A protein surface that mixes oily side chains with charged ones poses a problem for any binder: it must cover the former without stripping water from the latter and leaving them unpartnered. The site considered here, on a head-tail connector protein from Enterococcus, was such a surface, largely helical and bordered by loops. The binder was a nanobody of 117 residues. All structures and effects described were computed, not determined by experiment.

Target sequence: MTIEELKNYLRIDTKSDDSLLEMLRLSAEAYILGAVDNQEQAKLDARFKLAVALLVGSWYESRSNESASTSEIPFGVQSIITQLRGV

Starting nanobody: DVQLVESGGGVVQPGGSLRLSCVASGYTSGILGMGWYRQAPGKEREKVAHIFYRNLTRYADSAKGRFTISRDESKNTVYLQMNSLRPEDTAAYYCRAIVVAEDRTYWGQGTLVTVSS

In silico complex, binder last:
């Protein structure tokens, strides 16, 4: 997923958070792909982009609460990860 | 770019505990996640536990309930607390770092854990 695709999903029209958004995107990709066996096939699946966007969106919306040491991921992300393990 | 140094391995009896440490140095600002793999003799290297942004964790089924991964960001250090150790946990344990630009995976030299009576 490109940074521009991500910003469109999140309705972000400035460049001030681009570095943060890039870090969040890469972190979300690392987390999601760490759960799947066939990472190359998972990256091609349309649900992968959706899971990344949902996870980044959750983190971005709660960025002022970064002191929280543990957070749950959105249920939709967990469901997609389960589906991607079947590819 | 990134150097990883593991410590804390050793010999313990079944049911014992160990805490592994992995200190990262160098280009640590690019680290997306860190974790532990292990390799027993004659077996493939397998995932054990990883920690990501916002302290999200992922455990292998063999580690759940017995091992806890944590980190101290101020020291660029990740810990693996291993409790209720069993002989099947005997392996070389390797720290791994996932870094920005992703073509690169960084590994430590490993620390040996032996669980025997």
């Amino acid at each position: 997923m490109t940074i521009e695709e991500l910003k469109n999903y999140l309705r972000i029209d400035t460049k001030s958070d681009d570095s943060l958004l890039e870090m969040l995107r890469l972190s979300a990709e690392a987390y999601i792909l760490g759960a799947v066996d066939n990472q190359e096939q998972a990256k091609l699946d349309a649900r992968f982009k959706l899971a990344v966007a949902l996870l980044v969106g959750s983190w971005y919306e709660s960025r002022s609460n970064e002191s929280a040491s543990t957070s749950e991921i959105p249920f939709g992300v967990q469901s997609i990860i389960t589906q991607l393990r079947g590819v | 770019d990134v150097q990883l140094v593991e410590s804390g391995g050793g010999v313990v009896q079944p049911g014992g505990s160990l805490r592994l440490s992995c200190v990262a140095s160098g280009y640590t600002s690019g680290i997306l996640g860190m974790g532990w793999y292990r390799q027993a003799p004659g077996k493939e290297r397998e995932k054990v536990a990883h920690i990501f942004y916002r302290n999200l964790t992922r455990y292998a089924d063999s580690a759940k309930g017995r091992f806890t991964i944590s980190r101290d960001e101020s020291k660029n250090t990740v810990y693996l607390q291993m409790n209720s150790l069993r002989p099947e946990d005997t392996a070389a344990y390797y720290c791994r770092a996932i870094v920005v630009a992703e073509d690169r995976t960084y590994w430590g030299q490993g620390t040996l854990v032996t669980v025997s009576s």

Residues are numbered sequentially along each chain, without an antibody numbering scheme. The starting design met the target mainly through its second complementarity-determining region (CDR2), assisted by Leu32 in CDR1 and by framework Lys47. Each round introduced mutations into the baseline, the best design up to that point.

## Round 1: Valine at position 32

The p.Leu32Val variant was predicted to bind the target less well than the baseline. The nanobody's Leu32 had rested against Leu26 in a target helix. Valine, shorter and branched closer to the backbone, kept that contact and also touched target Ser27. Touching more of the target was evidently no guarantee of improvement, and the contacts did not explain the loss.

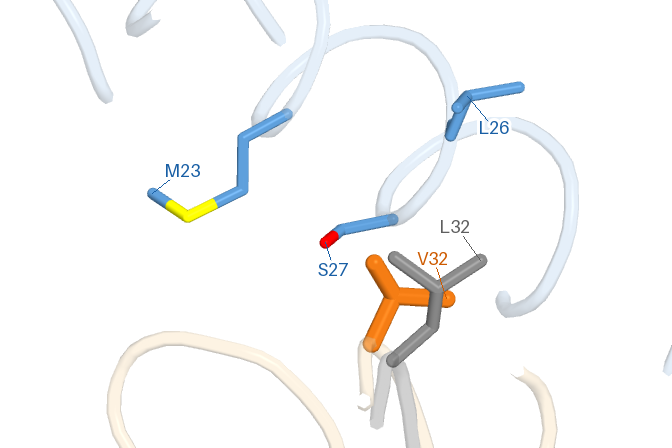
The p.Leu32Val mutation beside target Met23, Leu26 and Ser27, with the old side chain gray, the new one orange and target residues blue. In every panel, a dashed line is a polar contact in that particular model; the description keeps to bonds found in a majority of the models.

## Round 2: Phenylalanine at position 56

Next came p.Leu56Phe, which greatly worsened predicted binding. Leu56 of CDR2 had fitted among target Tyr31, Trp59 and Ile73, a hydrophobic cluster well suited to leucine. The variant could not be placed reliably on the target. Phenylalanine is also hydrophobic, so the likely difficulty was shape, with a rigid ring too broad for the available space.

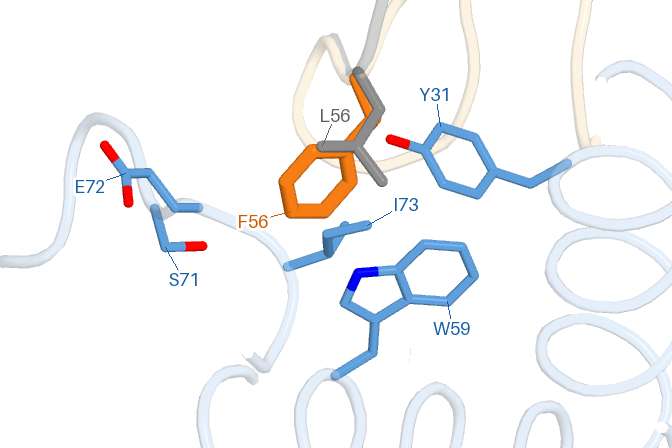
The p.Leu56Phe mutation with target Tyr31, Trp59, Ser71, Glu72 and Ile73.

## Round 3: Arginine at position 53

By the calculation, p.Tyr53Arg would make binding much weaker. The CDR2 tyrosine had lain against target Leu24, Ser27 and Trp59, and with arginine no convincing complex emerged. Exchanging a flat aromatic ring for a flexible, charged chain probably left this mostly nonpolar patch poorly covered.

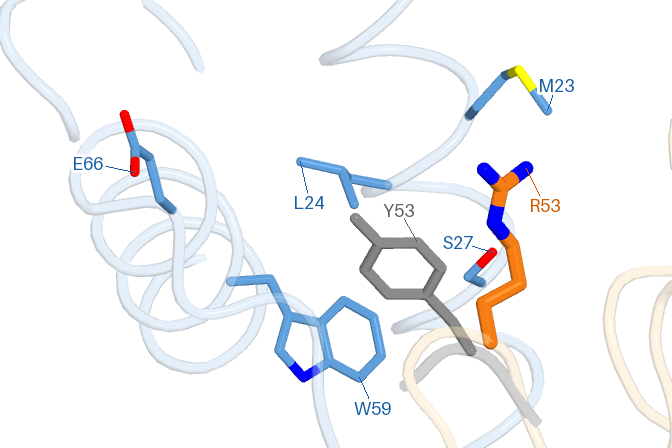
The p.Tyr53Arg mutation with target Met23, Leu24, Ser27, Trp59 and Glu66.

## Round 4: Phenylalanine at position 32

Set against the baseline, p.Leu32Phe underperformed in predicted binding. Leucine had made a simple contact with target Leu26, whereas the position of the phenylalanine variant was too uncertain for contacts to be assigned. The ring may have been awkward to accommodate beside the helix.

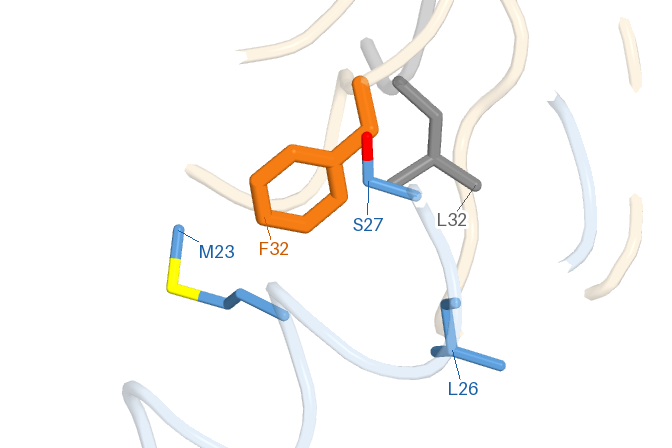
The p.Leu32Phe mutation near target Met23, Leu26 and Ser27.

## Round 5: Aspartate at position 32

The p.Leu32Asp variant was predicted to bind far better and became the baseline. Aspartate touched target Leu26 just as leucine had, and formed no salt bridge. The new contacts arose in CDR3, where the nanobody's Val100 now met target Glu29 and Ala30, and its Ala101 met Leu26. The mutation may therefore have acted indirectly, by letting a neighboring loop settle onto the helix.

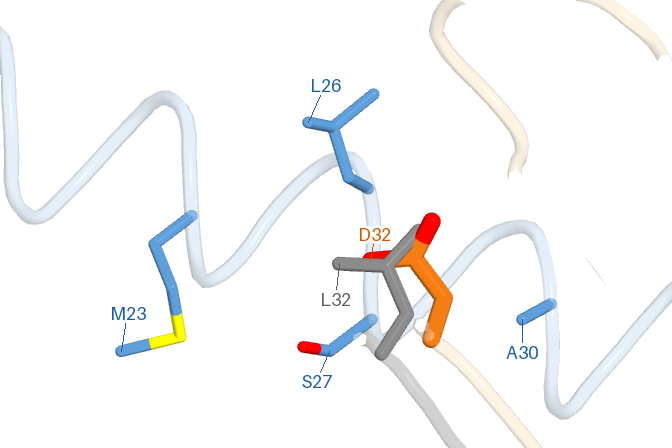
The p.Leu32Asp mutation with target Met23, Leu26, Ser27 and Ala30.

## Round 6: Positions 32, 52 and 100

Together, p.Asp32Gly, p.Phe52Met and p.Val100Leu sharply reduced predicted binding. In the baseline, Asp32 had touched target Leu26, Phe52 of CDR2 had covered Ala30 and Tyr31, and Val100 had spanned Leu26, Glu29 and Ala30. The variant had no dependable binding orientation. Removing a side chain, giving up a ring and enlarging a branched residue could each have disturbed the fit, and their effects could not be separated.

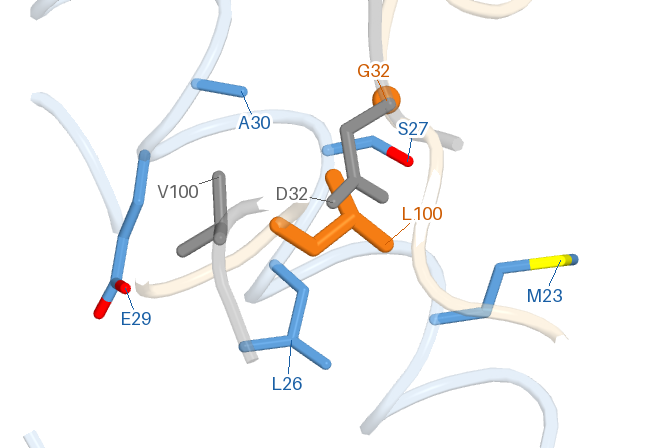
The p.Val100Leu and p.Asp32Gly mutations with target Met23, Leu26, Ser27, Glu29 and Ala30.

## Round 7: Positions 32, 54 and 58

In the model, combining p.Asp32Val, p.Arg54Val and p.Arg58Gln made binding much weaker. Besides replacing the aspartate beside target Leu26, this removed both CDR2 arginines. Arg54 had lain against target Trp59 and hydrogen-bonded to its backbone and to Ser62. Arg58 had hydrogen-bonded to target Tyr31 while resting on that residue and Ala35. No reliable complex was obtained. The shorter replacements may have been unable to maintain these bonds, though no single mutation could be blamed.

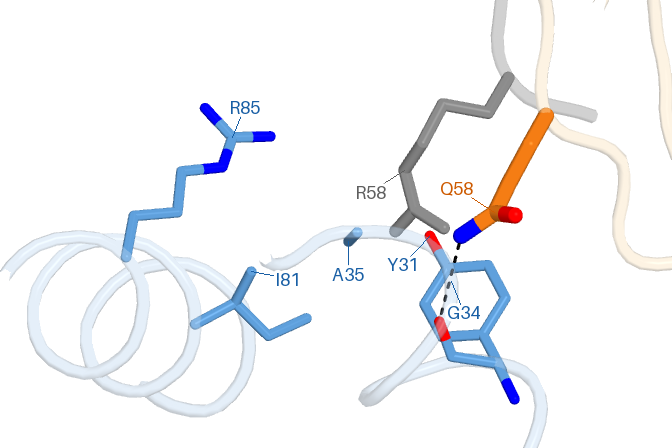
The p.Arg58Gln mutation with target Tyr31, Gly34, Ala35, Ile81 and Arg85.

## Round 8: Methionine at position 32

The p.Asp32Met variant roughly matched the baseline in predicted binding, and aspartate was retained. Methionine kept the contact with target Leu26 and added Ser27. Since a neutral, flexible chain served about as well as a small acid, negative charge was unlikely to explain the gain in round 5. Neither size nor hydrophobicity alone accounted for the preferences at this position.

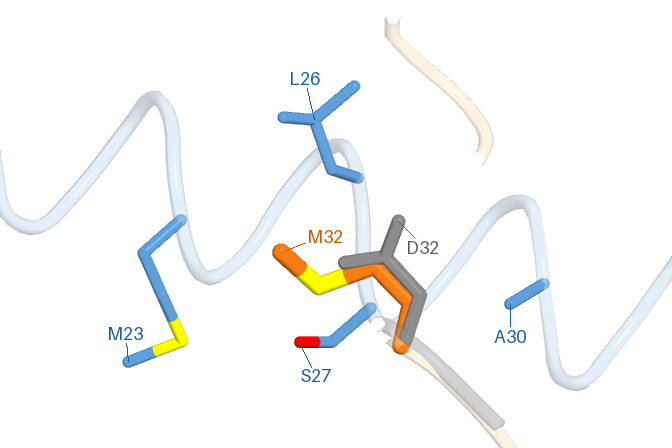
The p.Asp32Met mutation with target Met23, Leu26, Ser27 and Ala30.

## Round 9: Tyrosine at position 54

The p.Arg54Tyr variant was expected to bind far less well, and its placement on the target was uncertain. Arginine had combined a long stem lying against target Trp59 with a tip that donated hydrogen bonds to the Trp59 backbone and Ser62. Tyrosine can both pack and donate, but its rigid ring and lone hydroxyl probably could not reproduce that geometry.

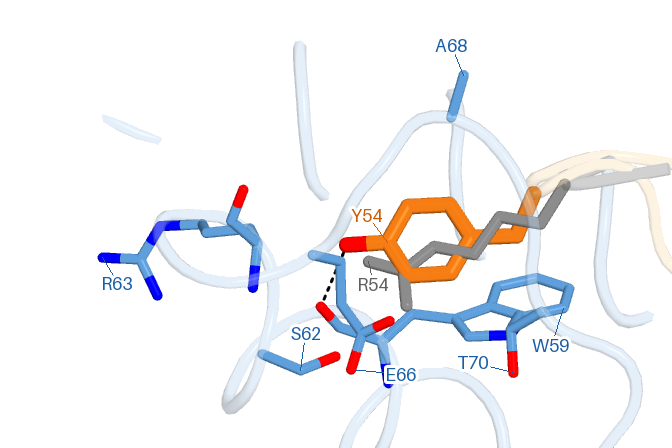
The p.Arg54Tyr mutation with target Trp59, Ser62, Arg63, Glu66, Ala68 and Thr70.

## Round 10: Glutamate at position 58

The charge reversal p.Arg58Glu greatly worsened predicted binding. The nanobody's Arg58 had been close to target Arg85, so an acid might have relieved repulsion. However, a charged glutamate cannot donate a hydrogen bond to the Tyr31 backbone, and it offers less nonpolar surface to Tyr31 and Ala35. These costs may have dominated, as the variant found no well-defined position on the target.

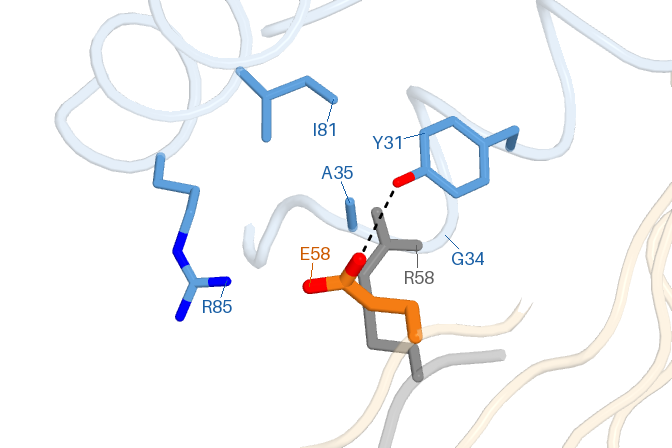
The p.Arg58Glu mutation with target Tyr31, Gly34, Ala35, Ile81 and Arg85.

## Round 11: Tyrosine at position 52

On this prediction, p.Phe52Tyr would make binding stronger, and it was carried forward. Tyrosine covered target Ala30 and Tyr31 just as phenylalanine had. Its hydroxyl might have suited a partly exposed edge of the interface, but no new hydrogen bond to the target appeared, and the contacts left the gain unexplained.

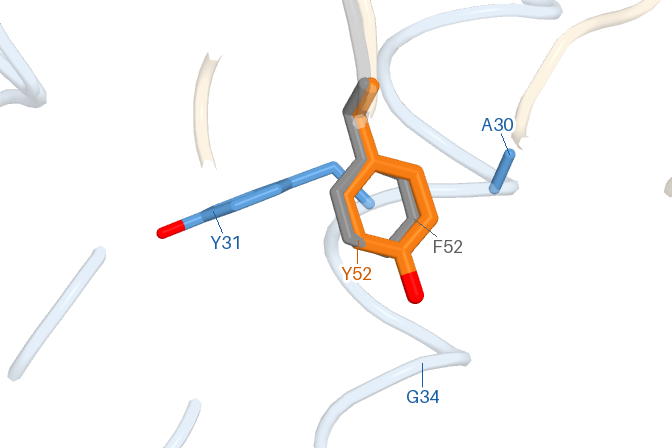
The p.Phe52Tyr mutation with target Ala30, Tyr31 and Gly34.

## Round 12: Isoleucine at position 58

Compared with the new baseline, p.Arg58Ile fell far short in predicted binding, and no trustworthy complex was found. Isoleucine could in principle pack against target Tyr31 and Ala35, but it could not replace arginine's hydrogen bonds to Tyr31. In this background, those bonds may have been needed to hold the nanobody in place.

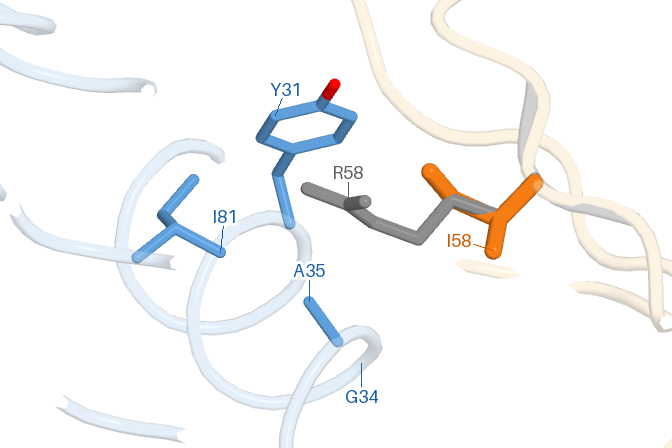
The p.Arg58Ile variant laid onto the earlier design's pose, with target Tyr31, Gly34, Ala35 and Ile81.

## Round 13: Positions 58, 96 and 101

The variant carrying p.Arg58Ile, p.Arg96Gln and p.Ala101Arg was predicted to bind better, and all three mutations entered the baseline. Ile58 made no hydrogen bonds but lay against target Tyr31, Gly34 and Ala35. In CDR3, Arg96 had only grazed target Gln39, and glutamine made no consistent contact. Arg101 preserved alanine's contact with target Leu26 and reached on to form a salt bridge with Glu22.

Because isoleucine alone had been so unfavorable, one or both CDR3 mutations must have changed the balance. The salt bridge was a plausible source, although neither mutation was tested separately.

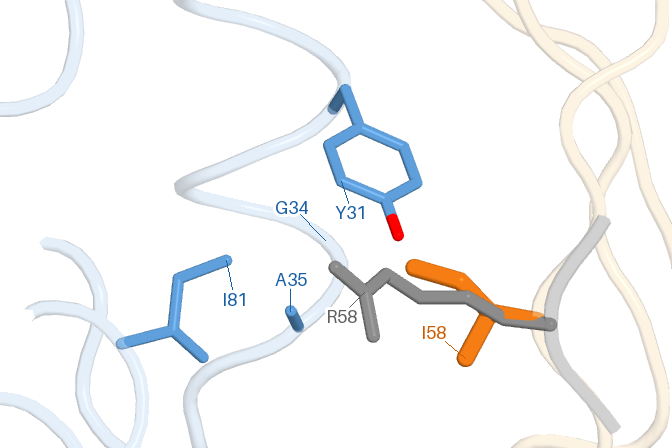
The p.Arg58Ile mutation with target Tyr31, Gly34, Ala35 and Ile81.

## Round 14: Positions 52, 53 and 103

The combination of p.Tyr52Phe, p.Tyr53Asp and p.Asp103Thr weakened predicted binding severely and left the complex poorly defined. It undid the favorable change over target Ala30 and Tyr31, put an acid where Tyr53 had covered Met23, Leu24, Ser27 and Trp59, and removed the CDR3 aspartate that paired with target Lys43. The result was consistent with round 3, where a charge at position 53 was also unfavorable, but any of the mutations could have contributed.

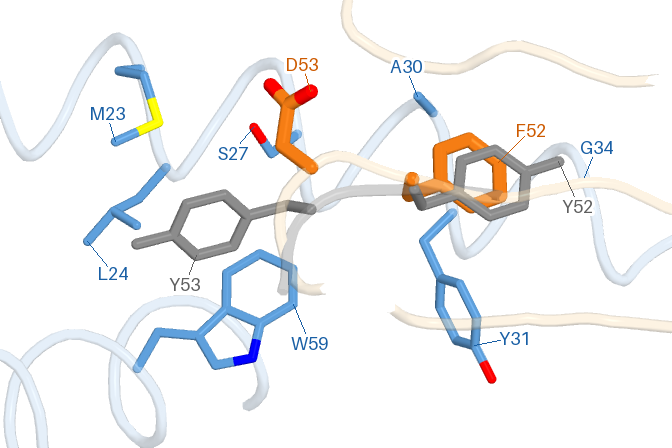
The p.Tyr52Phe and p.Tyr53Asp mutations laid onto the earlier design's pose, with target Met23, Leu24, Ser27, Ala30, Tyr31, Gly34 and Trp59.

## Round 15: Tryptophan at position 100

By the calculation, p.Val100Trp would make binding much weaker. Valine had sat against target Leu26, Glu29 and Ala30. Tryptophan gave up Ala30, extended to Leu33 and Lys43, and hydrogen-bonded to Glu29. Meanwhile, the salt bridge between the nanobody's Asp103 and target Lys43 disappeared. The large ring had apparently gained its contacts at the expense of an existing ion pair.

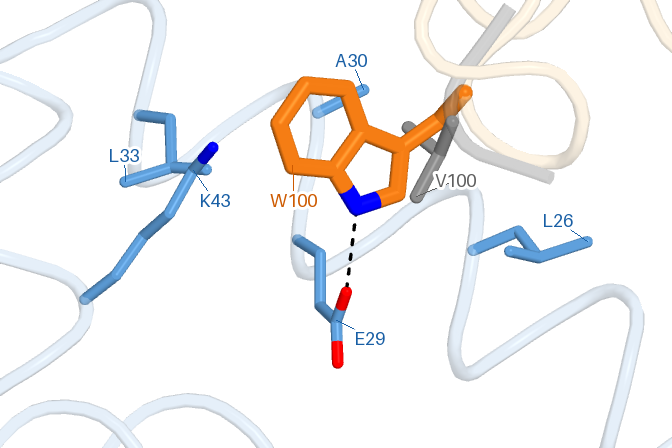
The p.Val100Trp mutation with target Leu26, Glu29, Ala30, Leu33 and Lys43.

## Round 16: Positions 52, 100 and 101

Taken together, p.Tyr52Phe, p.Val100Tyr and p.Arg101His performed far below the baseline in predicted binding. Phe52 still covered target Ala30 and Tyr31. Tyr100 behaved like tryptophan, leaving Ala30, reaching Leu33 and Lys43, and bonding to Glu29, and the pairing of Asp103 with Lys43 was again lost. His101, shorter and usually neutral, touched target Leu26 but did not bridge to Glu22. Losing both salt bridges offered a likely explanation, without isolating any one mutation.

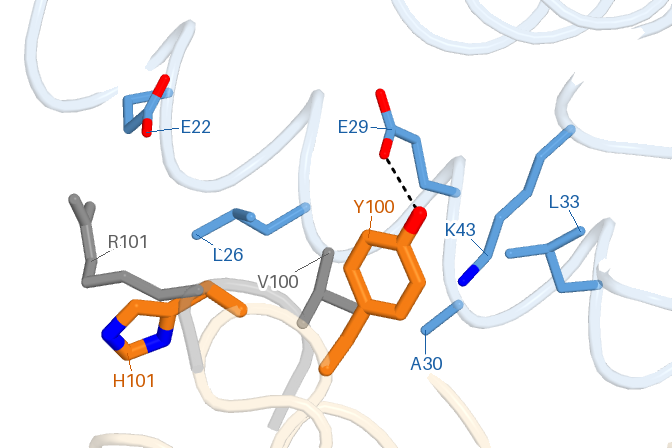
The p.Val100Tyr and p.Arg101His mutations with target Glu22, Leu26, Glu29, Ala30, Leu33 and Lys43.

## What the target favored

The best design was that of round 13, carrying p.Leu32Asp, p.Phe52Tyr, p.Arg58Ile, p.Arg96Gln and p.Ala101Arg. Its interface was modelled with confidence, and it was predicted to bind far better than the starting nanobody.

Final nanobody: DVQLVESGGGVVQPGGSLRLSCVASGYTSGIDGMGWYRQAPGKEREKVAHIYYRNLTIYADSAKGRFTISRDESKNTVYLQMNSLRPEDTAAYYCQAIVVREDRTYWGQGTLVTVSS

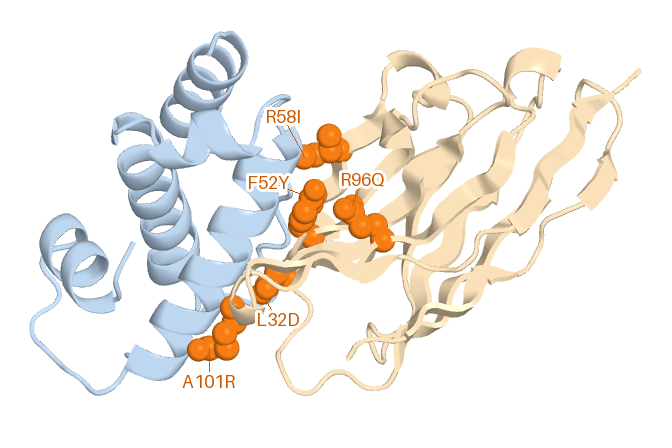
The final complex, with the target pale blue, the nanobody pale orange and the side chains that differ from the start shown as orange spheres.

The predictions favored a closely fitted CDR2: tyrosine at 52 over target Ala30 and Tyr31, tyrosine at 53 over Met23, Leu24, Ser27 and Trp59, and leucine at 56 among Tyr31, Trp59, Ser71 and Ile73. Position 54 was best served by arginine, bonding to target Ser62 and the Trp59 backbone. Position 58 favored arginine too, with isoleucine acceptable only alongside Gln96 and Arg101. Lys47, which was never varied, bonded to the backbone of target Gly34 and Val36.

Beside target Leu26, the predictions favored aspartate or methionine at 32 over leucine, valine or phenylalanine. In CDR3, they favored a compact valine at 100, with Arg101 and Asp103 placed to pair with target Glu22 and Lys43. They argued against large rings at 56 and 100, charge at 53, tyrosine at 54, glutamate at 58, and new contacts gained at the cost of an established salt bridge.